Researcher: The target is 6-carboxy-5,6,7,8-tetrahydropterin synthase: MRYHQYKFKFYVNASHAIYINGNLGERHSHTWEITINTLKIQNNFVQFDRLEQQIEEYFSKYQENYINEIPPFHHVNPTLENCCEYFKQELAELLRKEGWLLLMIEMSETPTRAYVINLLDEMGDNHNKDMEAIADAILDKLVER

The starting design is a 63-residue minibinder: GTLVFILSKALRRRISDDNLEELKDFMAFLGIEVVINVTDSEGDEEEELENFISAIRRAVRNR

This is the structural model for those sequences.
Amino acid sequence: MRYHQYKFKFYVNASHAIYINGNLGERHSHTWEITINTLKIQNNFVQFDRLEQQIEEYFSKYQENYINEIPPFHHVNPTLENCCEYFKQELAELLRKEGWLLLMIEMSETPTRAYVINLLDEMGDNHNKDMEAIADAILDKLVER
Amino acid sequence: GTLVFILSKALRRRISDDNLEELKDFMAFLGIEVVINVTDSEGDEEEELENFISAIRRAVRNR
């Protein structure tokens, strides 16, 4: 199959506290495991090291830090779900700029449970436009003219 | 889903095998199987091509 998915895995060691009924809970630490499934949009030479470095740099601001002090989490409750939604948005844009498409993000605080966002199932996402663009590129070269 | 096309031999000869396989692979990634059958029919090859392209575009948009 020419359109292979690539999976990347990152670890973020950080602390957070979450609000429960308007009350801020105790600060505690996690090693968050973040897994993404991706697709290379452009058919050019791929440098995995460059992409991995950019994603590590994005997460570097959270490493060994208190998430609640880092925007938007000084105003957004940094639950597993909310963090994953924000990382989805930021990584999707980062990946797009590098010619990659984010297909899935999974974030877990424990070895046995993860929050999963599958972007191919989301309606109204920019991913539909990307899929149409890829199809158009293939169709434009289908017949040698 | 599954899309089944019947193409003339004349049109099919104009389609690159490599590019058709790339299309099939991408559509399968999207969950759409594309099946190509070939026939000895005669007709307007350009209209046939445009109908094929349009059907693929609609399937991707509406998936």

How does it sit?

Modeller: Its second and third helices lie against the target's C-terminal helix, covering Met131, Ile138, Leu139 and Leu142. The second also reaches the target's N-terminus and nearby strands. All structures and binding outcomes here are computed, not measured.

Researcher: Take the binder swaps N19V, D25W, F29G and I56T. On the target, Asn19 hydrogen-bonds to Lys141, Asp25 to Arg2, Phe29 covers Leu39 and Leu103, and Ile56 touches Leu139. Does this design lose affinity?

Modeller: Yes, predicted affinity drops, and no reliable pose emerges. Removing Phe29's ring probably uncovers a hydrophobic patch, though any swap could contribute. The start remains the working design.

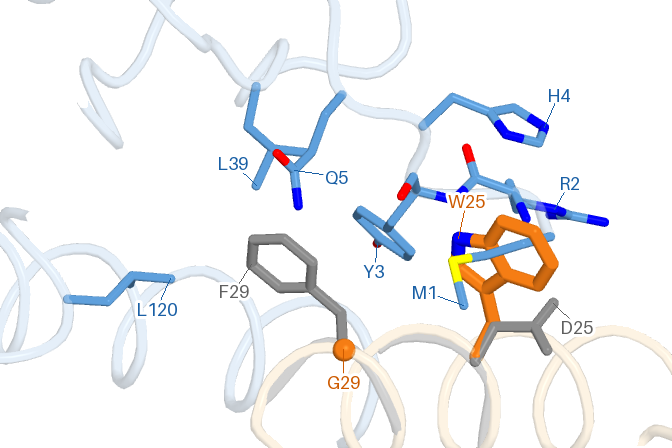
D25W and F29G overlaid on the earlier pose near target Arg2 and Leu39, with old side chains gray, new ones orange and target residues blue. Here and below, any dashes link polar atoms that lie close in one sampled model; a bond that most other predictions lack is treated as absent in the text.

Researcher: Next, R14W, N19F, E22W and I56K. Arg14 touches target Val143, Asn19 Lys141 and Ile56 Leu139, while Glu22 salt-bridges Arg2 and Lys141. True or false: this outperforms the working design?

Modeller: False, it is predicted to underperform, with its placement uncertain. Lost salt bridges or a charge against Leu139 could be responsible.

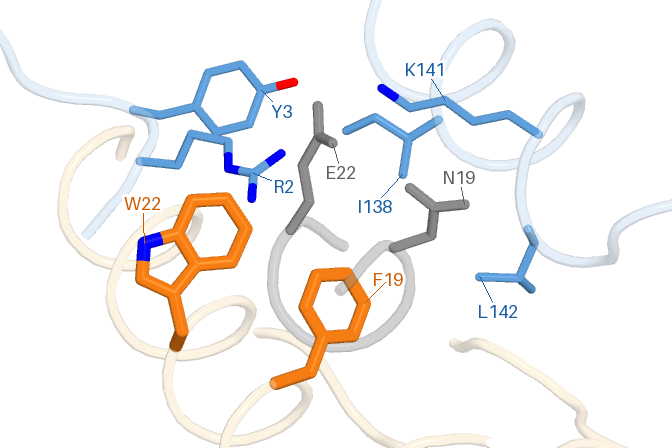
E22W and N19F overlaid on the earlier pose near target Arg2 and Lys141.

Researcher: Do R14K, S16L, N19Q and R57Y improve the fit? Arg14 and Asn19 sit as before, Ser16 bonds backbone to backbone with target Leu142, and Arg57 pairs with Asp136.

Modeller: No, predicted binding is about unchanged, so none is kept. Leu16 retains the backbone bond, which needs no particular side chain, and Tyr57 hydrogen-bonds to Asp136. Added packing may offset lost salt bridges.

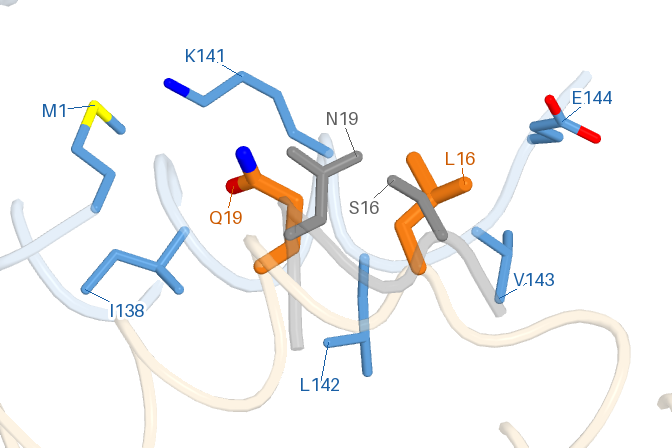
N19Q and S16L near target Lys141, Leu142 and Val143.

Researcher: With G1S, V4T, N19D and I53V, is binding tighter? Gly1 and Val4 have no steady contacts, Asn19 bonds to target Lys141, and Ile53 touches Leu139.

Modeller: No, about as tight in the prediction, and the working design stands. Val53 still reaches Leu139. Asp19 touches only Leu142, suggesting the Lys141 bond is dispensable.

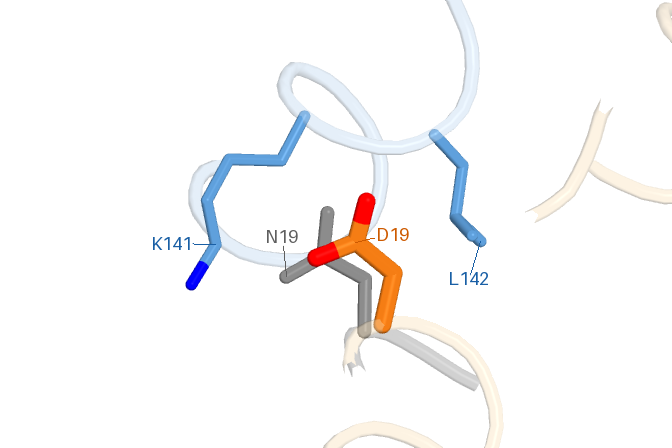
N19D beside target Lys141 and Leu142.

Researcher: Do D18E, N19F, E22P and D25N impair binding? Asp18 grazes target Arg2, Asn19 bonds to Lys141, Glu22 bridges both, and Asp25 bonds to Arg2's backbone.

Modeller: No, predicted binding improves, making this the working design. The pose shifts: Glu18 meets target Asn43 and Phe45, Phe19 lies on Lys141 and Leu142, Pro22 touches Ile41, and Asn25 bonds to His4's backbone. Engaging the loop around Asn43 may help. N19F also appeared in a weaker design, so its companions seem to matter.

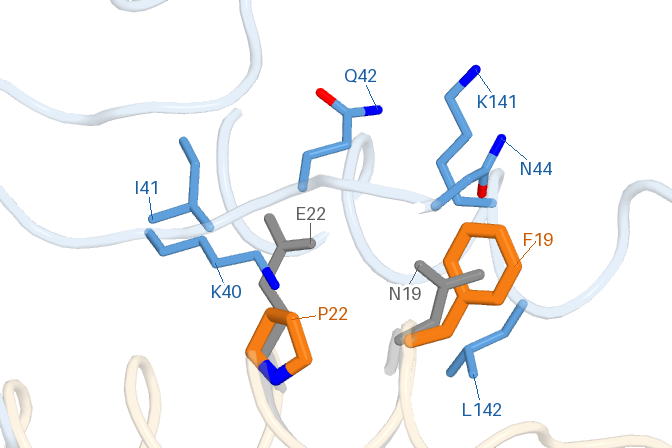
E22P and N19F near target Ile41, Lys141 and Leu142, with the old binder overlaid on the new pose.

Researcher: Would R14Q, P22D, A28V and I53V make it worse or better? Arg14 is near the target's like-charged Arg145, Pro22 touches Ile41, Ala28 Met1, and Ile53 Leu139.

Modeller: Much worse, by prediction, with no dependable pose. I53V was tolerated earlier, so suspicion falls elsewhere, perhaps on aspartate beside hydrophobic Ile41.

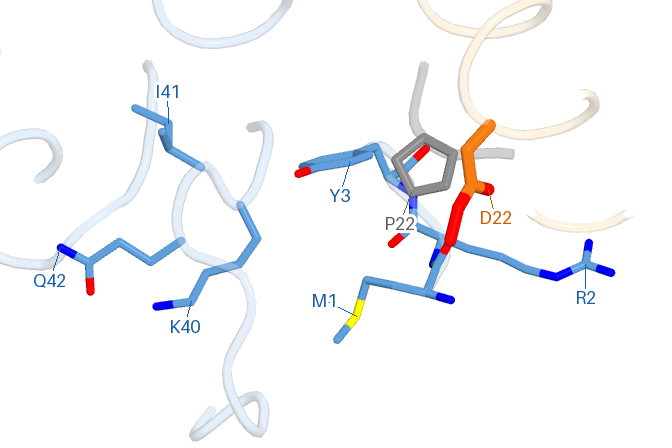
P22D near target Lys40, Ile41 and Gln42.

Researcher: Consider G1S, F19H, L23R and L49I. Gly1 grazes target Met1, Phe19 covers Lys141 and Leu142, Leu23 touches Ile138, and Leu49 Val143. Is affinity lost?

Modeller: Yes, modelled affinity falls. His19 and Arg23 hydrogen-bond to the target's backbone, but Ile49 hardly reaches Val143, and binder Phe26 loses Met131 and Ala135. Polar bonds apparently don't repay the lost packing.

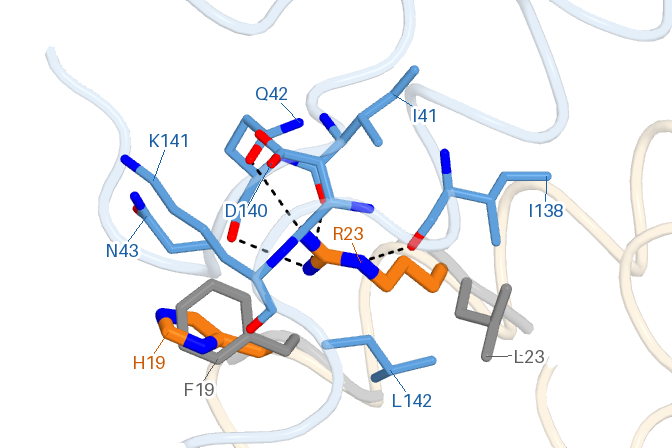
L23R and F19H near target Gln42, Ile138 and Lys141.

Researcher: True or false: E18L, N25L, L30S and E33P beat the working design? Glu18 touches target Asn43 and Phe45, Asn25 bonds to His4, Leu30 covers Met131, and Glu33 touches Met1.

Modeller: False, they are predicted to fall far short, leaving no trustworthy pose. Leucine cannot make Asn25's side-chain bond, serine offers Met131 little, and proline may disrupt the binder's strand.

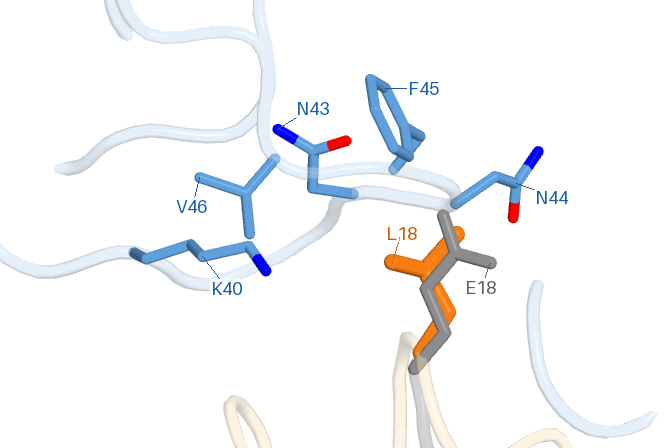
E18L overlaid on the earlier pose near target Asn43 and Phe45.

Researcher: Do R14L, N25D, M27F and R63F improve complementarity? Arg14 neighbours target Arg145, Asn25 bonds to His4, Met27 has no steady partner, and Arg63 bonds to Asn128.

Modeller: No, computed binding worsens sharply and the pose is unresolved. Losing those hydrogen bonds might matter, but no single cause stands out.

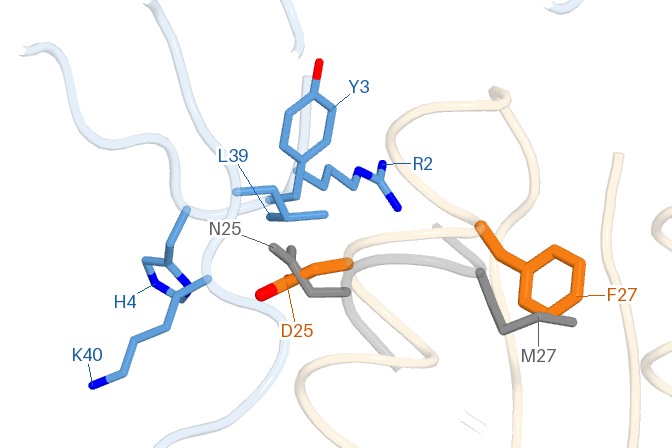
N25D and M27F near target Tyr3, His4 and Leu39.

Researcher: Do L20M and L23F give tighter binding? Leu20 brushes target Leu142, and Leu23 rests on Ile138.

Modeller: Yes, tighter as modelled, and both enter the working design. Met20 still only brushes Leu142, whereas Phe23 spans Ile138 and Leu142, and binder Arg14 and Ser16 gain backbone bonds. The ring plausibly fills this hydrophobic site better, though neither swap appears alone.

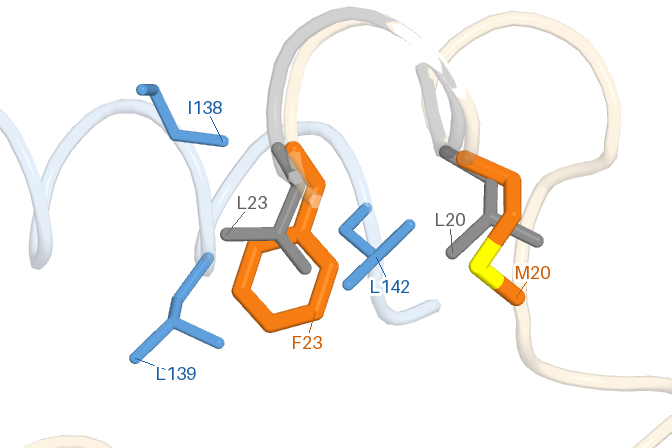
L23F and L20M near target Ile138, Leu139 and Leu142.

Researcher: Do S16M, F26L, I32M and L49N impair binding? Ser16 bonds to target Leu142, Phe26 nestles among Leu39, Met131, Ile134, Ala135 and Ile138, Ile32 grazes Met1, and Leu49 touches Val143.

Modeller: Yes, predicted binding is severely impaired, with no convincing pose. Leucine may underfill Phe26's pocket, and asparagine is a poor partner for Val143.

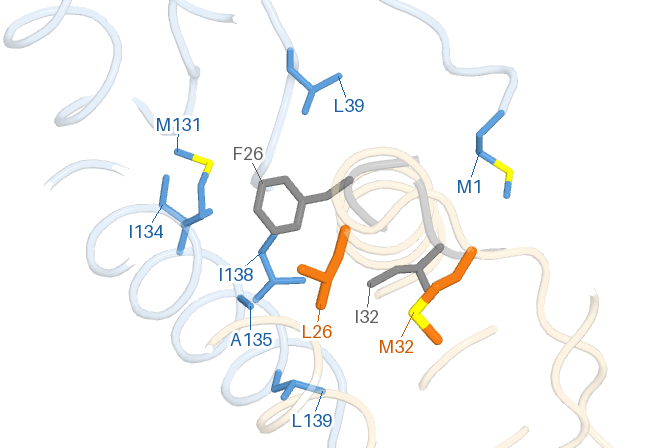
F26L and I32M overlaid on the earlier pose near target Met1, Met131 and Ile138.

Researcher: Are F19P, F23L, N25D and I53K worse or better? Phe19 spans target Gln42, Asn43, Lys141 and Leu142, Phe23 covers Ile138 and Leu142, Asn25 bonds to His4, and Ile53 skims Leu139.

Modeller: Worse, the prediction says. Leu23 still packs, Asp25 bonds to His4, and Lys53 reaches Leu139, but Pro19 keeps only Leu142. Losing the ring that links the target's loop and helix is a likely cost.

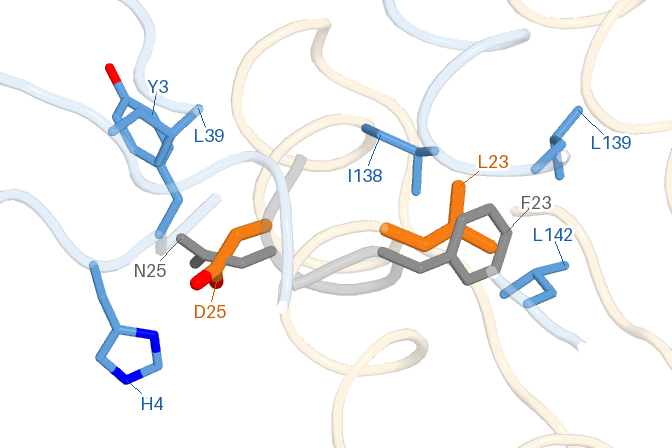
N25D and F23L near target His4, Ile138 and Leu142.

Researcher: Do I15M, S41A, E45T and I53K cost affinity? Ile15 touches target Leu142, Ile53 skims Leu139, and binder Ser41 and Glu45 have no steady contacts.

Modeller: No, predicted affinity rises, and all four join the working design. Met15 covers Leu142 and Val143, Lys53 lies on Leu139 and Val143, and Ala41 and Thr45 stay uninvolved. Binder Glu18 gains a backbone bond to Asn44. Longer side chains may wrap the helix end better, lysine using its hydrocarbon stem.

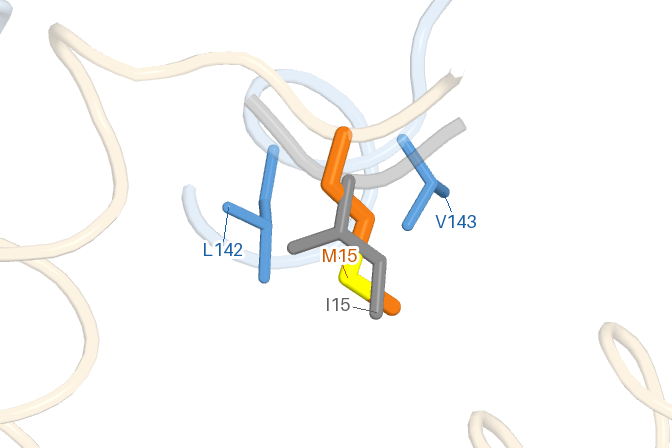
I15M beside target Leu142 and Val143.

Researcher: True or false: V4T and E21A outperform it? Val4 has no lasting contact, and Glu21 touches target His4 and Asn44.

Modeller: False, the two roughly tie in the prediction, so neither swap stays. Ala21 merely brushes Asn44, suggesting Glu21's contacts add little.

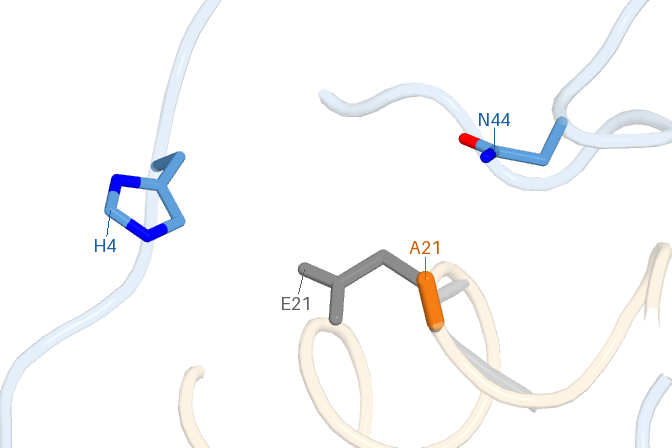
E21A near target His4 and Asn44.

Researcher: Do E21Q and I56W improve the fit? Glu21 sits as before, and Ile56 rests on target Leu139.

Modeller: No, modelled binding worsens greatly, without a credible pose. Since position 21 tolerates alanine, tryptophan crowding Leu139 is the likelier cause.

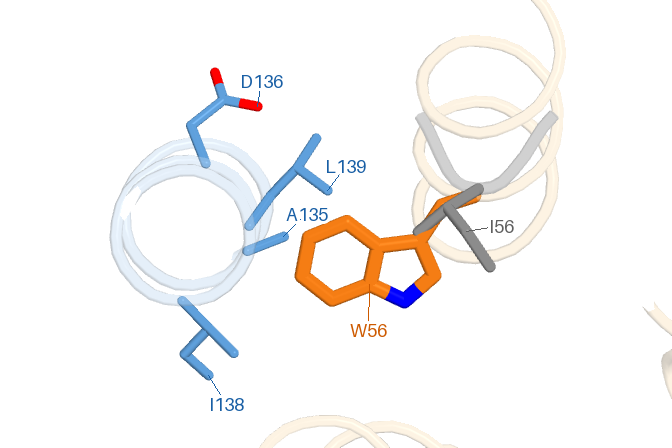
I56W near target Ala135 and Leu139.

Researcher: Do F19A, F23E, F52Y and I56L bind more tightly? All three phenylalanines touch target Leu142, Phe23 also Ile138, and Phe52 and Ile56 touch Leu139.

Modeller: No, far less tightly, as predicted. Leu56 keeps Leu139, but Ala19 and Tyr52 scarcely touch the target. Glu23 salt-bridges Arg145 and leaves Ile138. Dismantling the aromatic cluster around Leu142 probably outweighs that bridge.

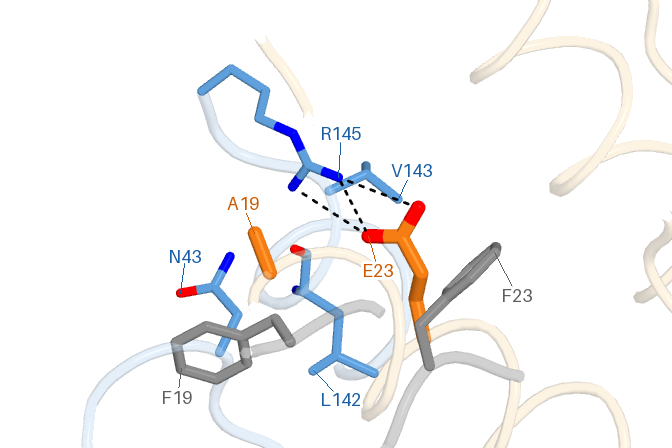
F19A and F23E near target Asn43, Leu142 and Arg145, with the old binder overlaid on the new pose.

Researcher: Which design is best overall?

Modeller: The one carrying I15M, D18E, N19F, L20M, E22P, L23F, D25N, S41A, E45T and I53K. It is predicted to bind far better than the start, with a confidently modelled interface: GTLVFILSKALRRRMSDEFMEPFKNFMAFLGIEVVINVTDAEGDTEEELENFKSAIRRAVRNR

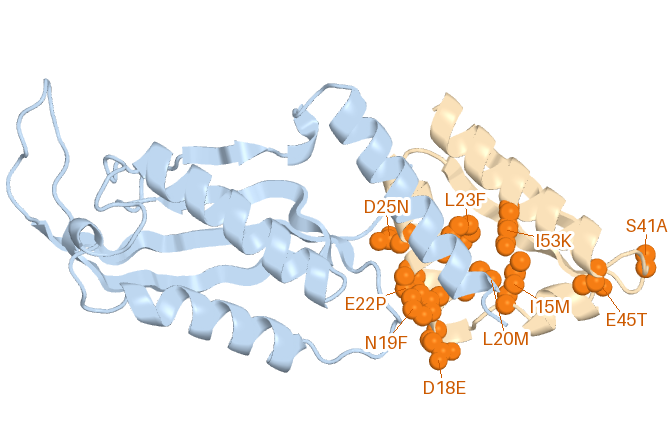
The final complex, with the target pale blue, the binder pale orange and changed side chains as orange spheres.

Researcher: What does this target want from a binder?

Modeller: The predictions favor broad hydrophobic cover of its C-terminal helix, though grouped swaps leave individual credit uncertain. Binder phenylalanines at 19, 23 and 52 surround target Leu142, Phe26 fills the pocket by Met131 and Ile138, and Phe29 covers Leu39 and Leu103. Met15, Leu49 and Lys53's stem enclose Val143, while Leu139 suits a medium aliphatic residue at 56.

At the edges, they favor Glu18 and Pro22 against the target's Asn44 loop, Asn25 bonding to His4, and Arg57 pairing with Asp136 and Asp140. Binder positions 4 and 21 look more forgiving. They disfavor shrinking the aromatic residues, charge at 23, and bulk or polarity at 56, and suggest that extra polar bonds do not replace lost packing.